# Antibody Fv replacements against a Methylobacterium integrase

Target, integrase from Methylobacterium: MFLCPARAELVDSQVKDASHFYVVHEYGLLAIRMNSDKLADCWAAHQLAGAPNGPHYVKQWITHWSNYGMTRPTLGTPAQRIANVRACCACGI

Starting Fv, numbered sequentially along each chain: VH: QVQLVESGGNVVQPGRSLRLSCTASGFNFINADMHWVRQAPDKGLEWVAIIRFGGGNKFYADSVKGRFTISRDNSKDTLYLQMNSLRAEDTAVYYCAKRDIERPEIVGMDVWGQGTTVTVSS VL: DIQMTQSPSTLSASVGDRVTITCRASQSIEDFLAWYQQKPGKAPKLLIYKASTLQSGVPSRFSGSGSGTEFTLTISGLQPDDFATYYCQQMYKLPTFGQGTKVEIK

Computed backbone of the complex, before any changes:
């Protein structure tokens, strides 16, 4: 599991509400059984695009990942991962 | 090898219903966003609807909301468009198109079917 | 609700010409723009995505540029196969297409 309560608290202290996207991503991996981080990112963006305040949570995560993210296998650079999530959201952010 | 094939287009009177189908092959259908796009005679392309990958959320153009329903059957690799209360302005060639979520950097509809023709006239 | 406006509506050109098609968005779409080619009686074909990236198998005489609200598709050295209608399309929000630009033989 990528996110524990302490890590979520740290993320939110760095950028308010930024941990929400990570929670939805984790749900996609573990409960929905998406078989890659790339699919889980896009799935999380889809769920948030249609939810109340969802685009705000994606925007806050984008800000957090742009400042604190790192290059990941299969997800690419922070800029690449952010671009993919924005394209999946298709929600004006 | 990657292919989308539409069917179900017909000539019908206003107020009637039609159901379009789009059968997919050669790619992982469950991991694609699926779209319907239509083109009226001698007109441009008009986006109609999307159903997100994995049987996800559905969205519609304002011109078809409440009348059209997009759906998919991932066990048959098939996309559907149920069109109710058809109007003359719905006359068009209807294309299905995909966006591959396994390659999300391709921000566009990378594969299209050849279309099926719907004519709504009295 | 993002309107995409193409210009010109029709363009006459000769083989070997350099042609440029413009697409304007009603609000910033950053680089979330695709270009499609459509020949009569055929489905559209994706040429360019993310404003400037060529789709696999597309000839290098096609190029795209722009960001924000103004975008161009350029064909350098027009070939007979390039006489078609071209559409831009944004995916910053739910998709919308431009009205199309028909490229005809002069």
């Amino acid at each position: 599991m990528f996110l524990c309560p302490a890590r979520a608290e740290l993320v939110d202290s760095q950028v308010k509400d930024a941990s929400h996207f990570y929670v939805v991503h984790e749900y996609g991996l573990l409960a929905i059984r998406m078989n890659s981080d790339k699919l889980a990112d896009c799935w999380a963006a889809h769920q948030l695009a249609g939810a109340p305040n969802g685009p705000h949570y994606v925007k806050q995560w984008i800000t957090h990942w742009s400042n604190y993210g790192m290059t990941r296998p299969t997800l690419g650079t922070p800029a690449q991962r952010i671009a993919n999530v924005r394209a999946c959201c298709a929600c004006g952010i | 090898q990657v292919q989308l094939v539409e069917s179900g287009g017909n000539v019908v009177q206003p107020g009637r219903s039609l159901r379009l189908s789009c059968t997919a092959s050669g790619f992982n259908f469950i991991n694609a966003d699926m779209h319907w796009v239509r083109q009226a005679p001698d007109k441009g392309l008009e986006w109609v609807a999307i159903i997100r990958f994995g049987g996800g959320n559905k969205f519609y153009a304002d011109s078809v909301k409440g009348r059209f329903t997009i759906s998919r059957d991932n066990s048959k690799d098939t996309l559907y468009l149920q069109m109710n209360s058809l109007r003359a302005e719905d006359t068009a060639v209807y294309y299905c198109a995909k966006r591959d979520i396994e390659r999300p950097e391709i921000v566009g509809m990378d594969v299209w079917g050849q279309g099926t023709t719907v004519t709504v006239s009295s | 609700d993002i309107q995409m406006t193409q210009s010109p509506s029709t363009l006459s050109a000769s083989v070997g010409d350099r042609v440029t098609i413009t697409c304007r968005a009603s609000q910033s779409i950053e680089d979330f723009l695709a270009w499609y080619q459509q020949k009569p009686g055929k489905a559209p074909k994706l040429l360019i995505y993310k404003a400037s990236t060529l789709q696999s198998g597309v000839p290098s005489r096609f190029s795209g540029s722009g960001s924000g609200t103004e975008f161009t598709l350029t064909i350098s050295g027009l070939q007979p196969d390039d006489f078609a209608t071209y559409y831009c399309q944004q995916m910053y929000k739910l998709p919308t297409f431009g009205q199309g630009t028909k490229v005809e033989i002069k």

All structures and outcomes were computed predictions, and none was measured in an experiment.

1. The first candidate combined light p.Phe32Arg in CDR-L1 with light p.Lys93Arg in CDR-L3. Phe32 had rested against target Arg86 and Ala87, and Lys93 against target Gly92. With both replacements, the binder was predicted to bind more tightly, and this became the parent sequence. Arg32 hydrogen-bonded to the target backbone at Arg86 and Ile93, Arg93 contacted target Cys91 and Gly92, and heavy Arg99 gained a hydrogen bond to the backbone of target Ala87. The new bonds plausibly outweighed repulsion between light Arg32 and target Arg86, although neither replacement was made alone.

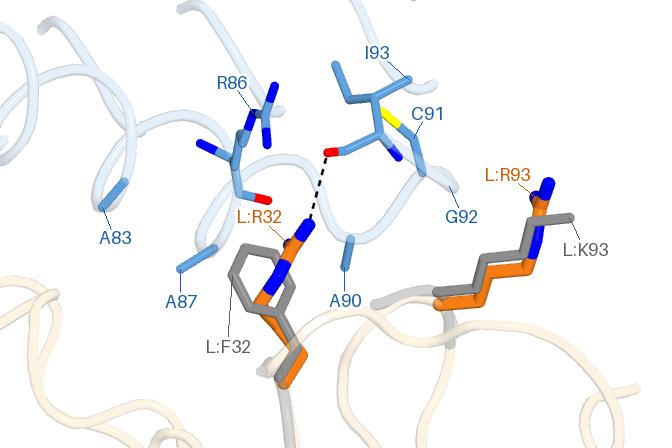
Light p.Phe32Arg and p.Lys93Arg near target Arg86, Ala87, Gly92 and Ile93, with old side chains gray, new ones orange and target residues blue. These views use one predicted model apiece and draw its polar contacts as dashes; the discussion ignores those that don't recur across predictions.

2. Heavy p.Pro104Leu in CDR-H3 accompanied light p.Tyr92Arg in CDR-L3. Pro104 had touched target Lys38 and Asn84, while Tyr92 had hydrogen-bonded to the backbone of target Cys91 and Gly92 and lain against Gly92 and Ile93. According to the prediction, this candidate bound worse than the parent sequence. Leu104 shifted to target Leu75, and Arg92 kept the hydrogen bonds but lost contact with target Ile93. Either change in packing could have been responsible.

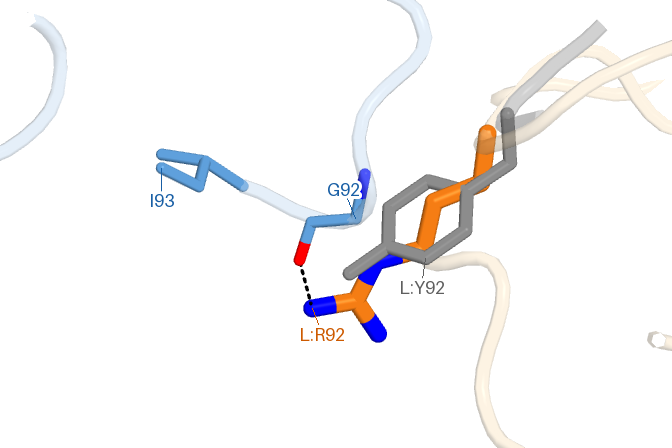
Light p.Tyr92Arg beside target Gly92 and Ile93.

3. Light p.Arg93Gly removed the side chain lying against target loop residues Cys91 and Gly92. The modelled complex was likely looser than that of the parent sequence. Gly93 only grazed target Ala90 and Cys91, suggesting a cost from lost contact or a more flexible CDR-L3.

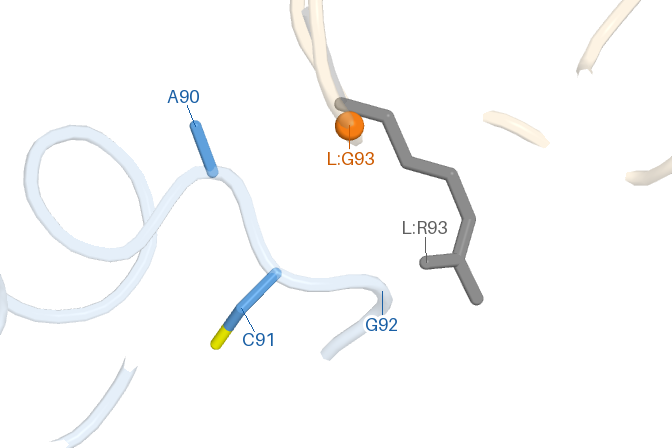
Light p.Arg93Gly beside target Ala90, Cys91 and Gly92.

4. Heavy p.Phe53Ile in CDR-H2 was paired with heavy p.Arg99Glu in CDR-H3. Phe53 had nestled among target Met34, Leu39, Cys42, Trp43 and His46, and Arg99 had hydrogen-bonded to the backbone of target Ala87. Predicted affinity came out far behind that of the parent sequence. The candidate could not be placed reliably, so its contacts were unknown. On chemical grounds, isoleucine might cover less of the hydrophobic patch, and glutamate could not donate a hydrogen bond to a backbone carbonyl.

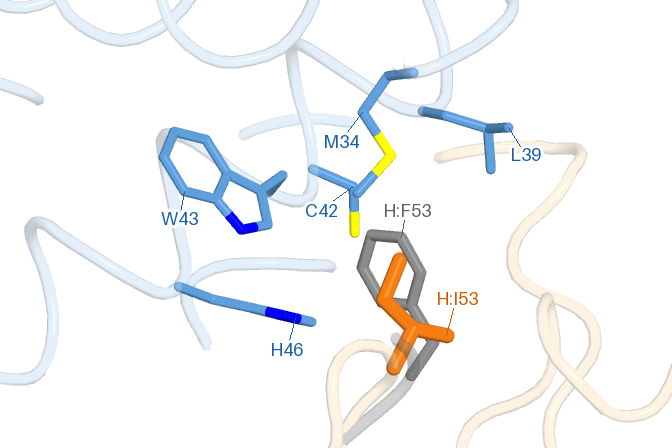
Heavy p.Phe53Ile laid onto the parent's pose, with target Met34, Leu39, Cys42, Trp43 and His46.

5. Light p.Arg93Tyr put an aromatic ring where arginine had contacted target Cys91 and Gly92. It amounted to a large downgrade in predicted binding from the parent sequence. Tyr93 touched the same two residues, so its own contacts did not explain the drop. Light Arg32 lost its hydrogen bond to the backbone of target Arg86, a possible indirect cause.

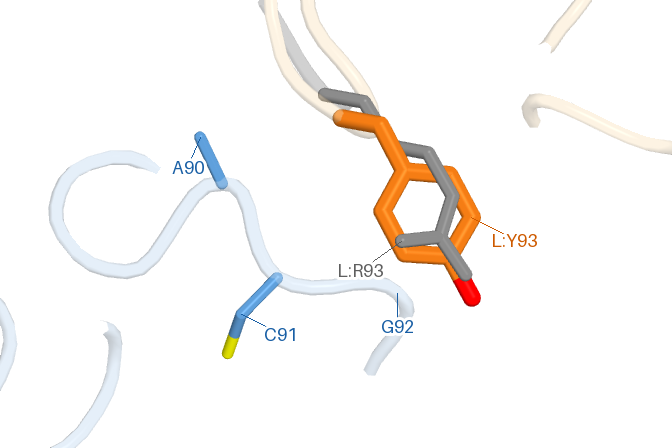
Light p.Arg93Tyr beside target Ala90, Cys91 and Gly92.

6. Heavy p.Arg99Tyr and p.Pro104Leu replaced the arginine bonded to the backbone of target Ala87 and the proline touching target Lys38 and Asn84. Bearing both, the binder was expected to bind far less strongly than the parent sequence. Tyr99 made no stable target contact, while Leu104 met target Gln80 and hydrogen-bonded through its backbone to target Asn84. Despite some new bonds elsewhere, those to target His46 from heavy Arg52, Arg86 from light Arg32 and Cys91 from light Tyr92 disappeared, suggesting a broadly disturbed fit.

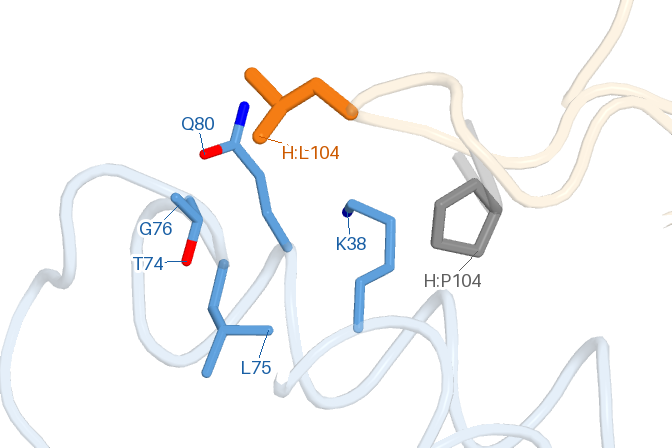
Heavy p.Pro104Leu near target Lys38, Leu75 and Gln80, with the parent binder laid onto the new pose.

7. Heavy p.Arg52Asn in CDR-H2 came with light p.Tyr92His. Arg52 had leaned on and hydrogen-bonded to target His46, and Tyr92 had engaged the target's Cys91 to Ile93 tail. With these replacements, the modelled binder appeared to bind far less tightly than the parent sequence. No dependable binding arrangement emerged. Shortening side chains at two separate anchors may have loosened both, but their effects could not be separated.

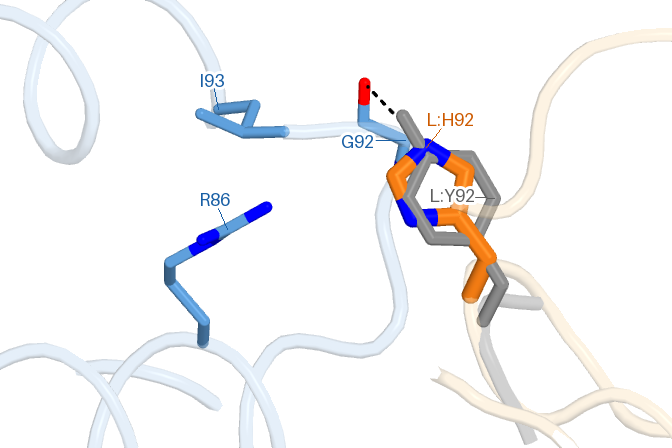
Light p.Tyr92His near target Arg86, Gly92 and Ile93.

8. Light p.Arg32Gln replaced the arginine bridging the target backbone at Arg86 and Ile93. According to the prediction, this candidate bound far worse than the parent sequence. Its position on the target was uncertain. Glutamine would relieve the like-charge pairing with target Arg86, but probably lacked the reach and multiple hydrogen-bond donors needed for the bridge.

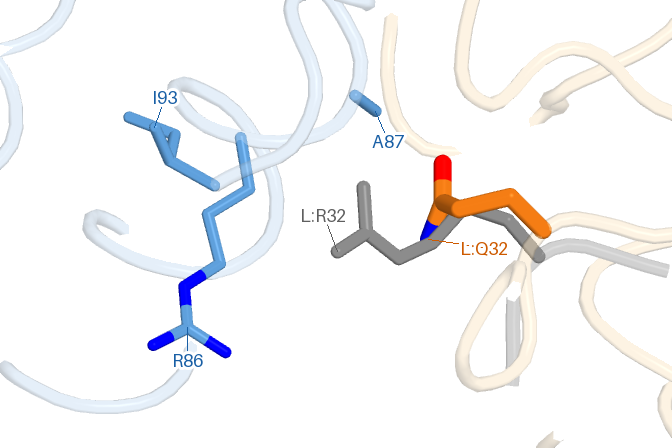
Light p.Arg32Gln near target Arg86, Ala87 and Ile93.

9. Heavy p.Asp33Gln in CDR-H1 and heavy p.Arg52Gln altered two neighbours of target His46, which Asp33 had brushed and Arg52 had held by packing and a hydrogen bond. The computed complex was likely much looser than that of the parent sequence. Gln33 remained marginal, and Gln52 touched the histidine without bonding to it. Heavy Phe53 also left target Met34 and His46 and gained target Ile32, so a displaced hydrophobic anchor may have contributed.

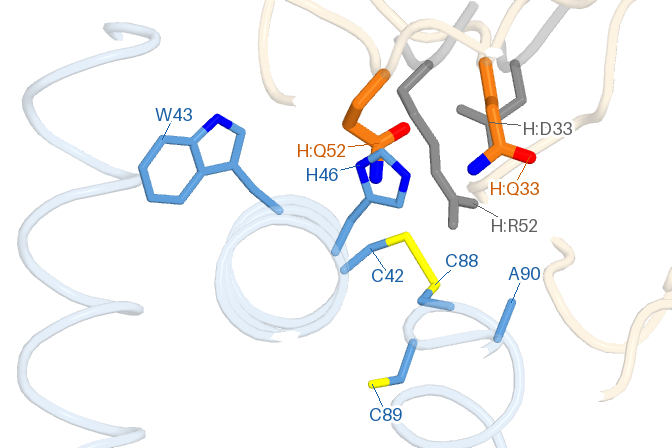
Heavy p.Arg52Gln and p.Asp33Gln near target Trp43, His46, Cys88 and Cys89.

10. Light p.Arg32Ser placed a small polar residue where arginine had bonded to the backbone of target Arg86 and Ile93. Its predicted affinity fell far behind that of the parent sequence. Ser32 held no consistent contact, and the salt bridge from light Glu30 to target Arg86 vanished. Like glutamine, serine was presumably too short to span the site.

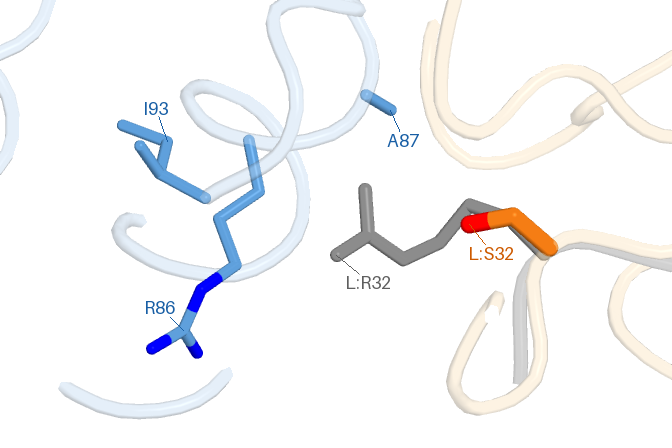
Light p.Arg32Ser near target Arg86, Ala87 and Ile93.

11. Heavy p.Val107Tyr in CDR-H3 was combined with light p.Arg93Ile. Val107 had scarcely reached target Ala87, and Arg93 had contacted target Cys91 and Gly92. The pair was about neutral for predicted binding, and the parent sequence was retained. Tyr107 settled against target Ala87, whereas Ile93 kept only target Cys91. With further contacts made and broken elsewhere, gains and losses may have cancelled.

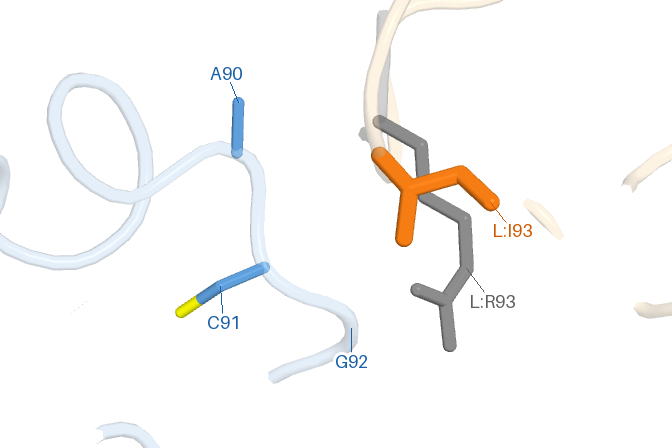
Light p.Arg93Ile beside target Ala90, Cys91 and Gly92.

12. Heavy p.Asn31Met in CDR-H1 replaced a residue resting on target Leu39. Bearing it, the binder was predicted to bind less strongly than the parent sequence. Met31 reached target Met34 as well as Leu39, but heavy Phe53 lost target Met34, and light Arg32 lost its bond to the backbone of target Arg86. The longer side chain may have competed with Phe53 for the same surface.

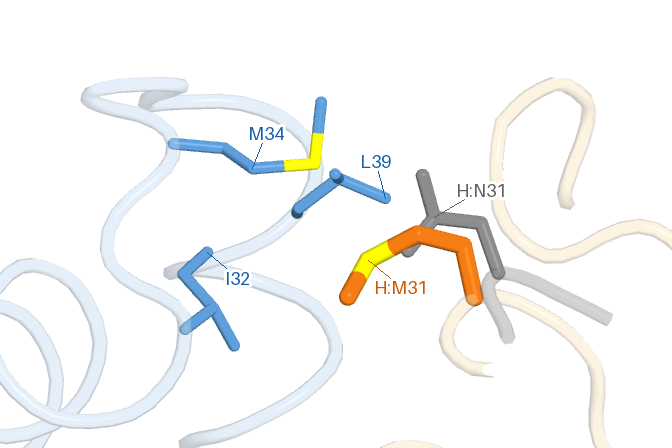
Heavy p.Asn31Met near target Ile32, Met34 and Leu39.

13. Heavy p.Phe53Leu accompanied heavy p.Ile101Phe in CDR-H3. Phe53 had covered the patch around target Trp43, sharing target Leu39 and Cys42 with Ile101. With both replacements, the modelled binder appeared to bind about as tightly as the parent sequence, which was kept. Leu53 retained target Met34, Trp43 and His46, while Phe101 contacted target Cys42, His46 and Cys88. The larger residue at 101 may have offset the smaller one at 53.

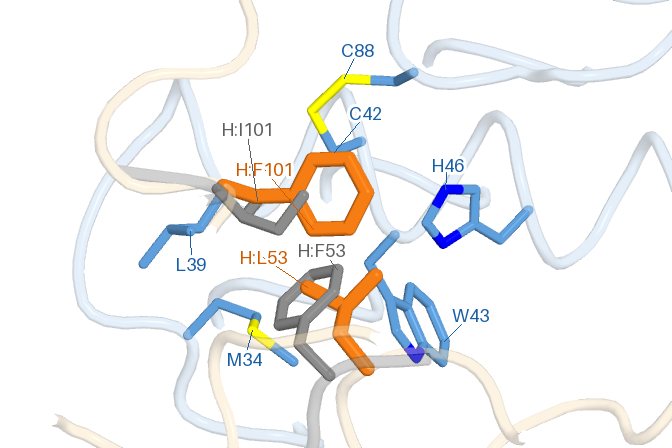
Heavy p.Phe53Leu and p.Ile101Phe with target Met34, Leu39, Cys42, Trp43, His46 and Cys88.

14. Heavy p.Ile101Met exchanged the β-branched side chain on target Leu39 and Cys42 for an unbranched one. According to the prediction, this candidate bound better than the parent sequence and took its place. Met101 lay against target Cys42, His46 and Cys88, and the backbone of heavy Gly54 gained a hydrogen bond to target Trp43, although heavy Arg52 lost its bond to target His46. A hydrophobic residue without β-branching probably fitted these helices more easily.

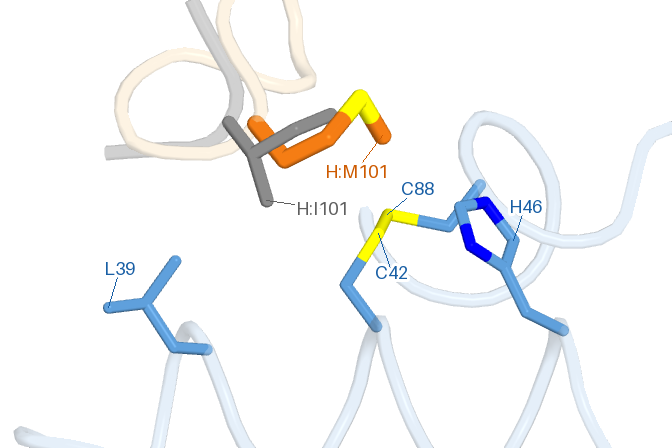
Heavy p.Ile101Met with target Leu39, Cys42, His46 and Cys88.

15. Heavy p.Met101Leu was paired with heavy p.Glu105Gln, also in CDR-H3. Met101 had contacted target Cys42, His46 and Cys88, while Glu105 had only skimmed target Lys38 and Asn84. The predicted complex was likely tighter than that of the parent sequence, and both replacements were kept. Leu101 touched only target Cys42, but Gln105 hydrogen-bonded to target Asn84 and the backbone of Ala83, and heavy Arg52 regained its bond to target His46. An amide can donate hydrogen bonds where a carboxylate cannot, which plausibly helped, though neither replacement was isolated.

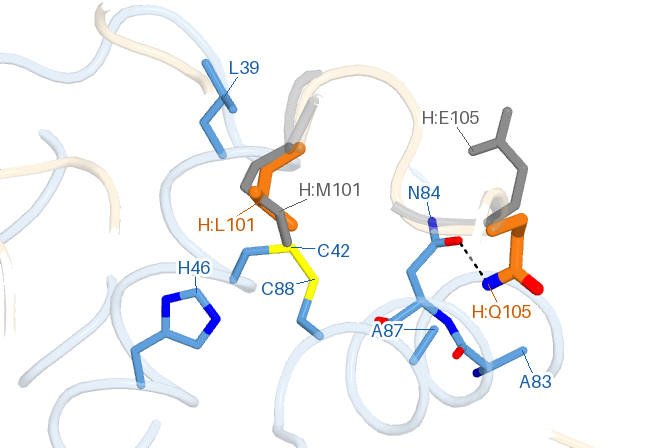
Heavy p.Met101Leu and p.Glu105Gln with target Cys42, His46, Ala83, Asn84 and Cys88.

Candidate 15 was the best overall, with far better predicted binding than the starting Fv and a confidently modelled interface. Relative to the start, it carried light p.Phe32Arg and p.Lys93Arg and heavy p.Ile101Leu and p.Glu105Gln.

Final Fv: VH: QVQLVESGGNVVQPGRSLRLSCTASGFNFINADMHWVRQAPDKGLEWVAIIRFGGGNKFYADSVKGRFTISRDNSKDTLYLQMNSLRAEDTAVYYCAKRDLERPQIVGMDVWGQGTTVTVSS VL: DIQMTQSPSTLSASVGDRVTITCRASQSIEDRLAWYQQKPGKAPKLLIYKASTLQSGVPSRFSGSGSGTEFTLTISGLQPDDFATYYCQQMYRLPTFGQGTKVEIK

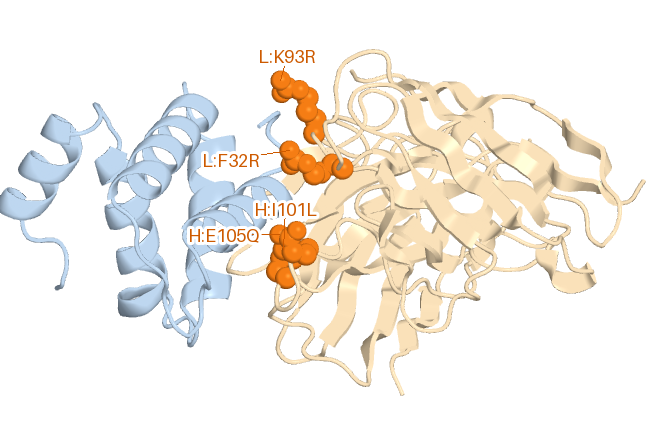
The whole final complex, with the target pale blue, the binder pale orange and side chains differing from the start as orange spheres.

The predictions favored hydrogen bonds to the target backbone from Ala83 to Ile93. On the light chain, this meant a long donor, arginine, at 32 despite the nearby positive charge, with Tyr92 and Arg93 along the target's tail. On the heavy chain, it meant Arg99 and a neutral amide at 105, with the compact Pro104 retained. Around target Cys42 and His46, they favored heavy Arg52, an aromatic ring at heavy 53 and a hydrophobic residue without β-branching at heavy 101. They disfavored shorter polar residues at light 32, glycine or tyrosine at light 93, and methionine at heavy 31. The preferences at heavy 52, 53, 99, 104 and 105 and light 92 were less certain, because those positions changed only in paired replacements.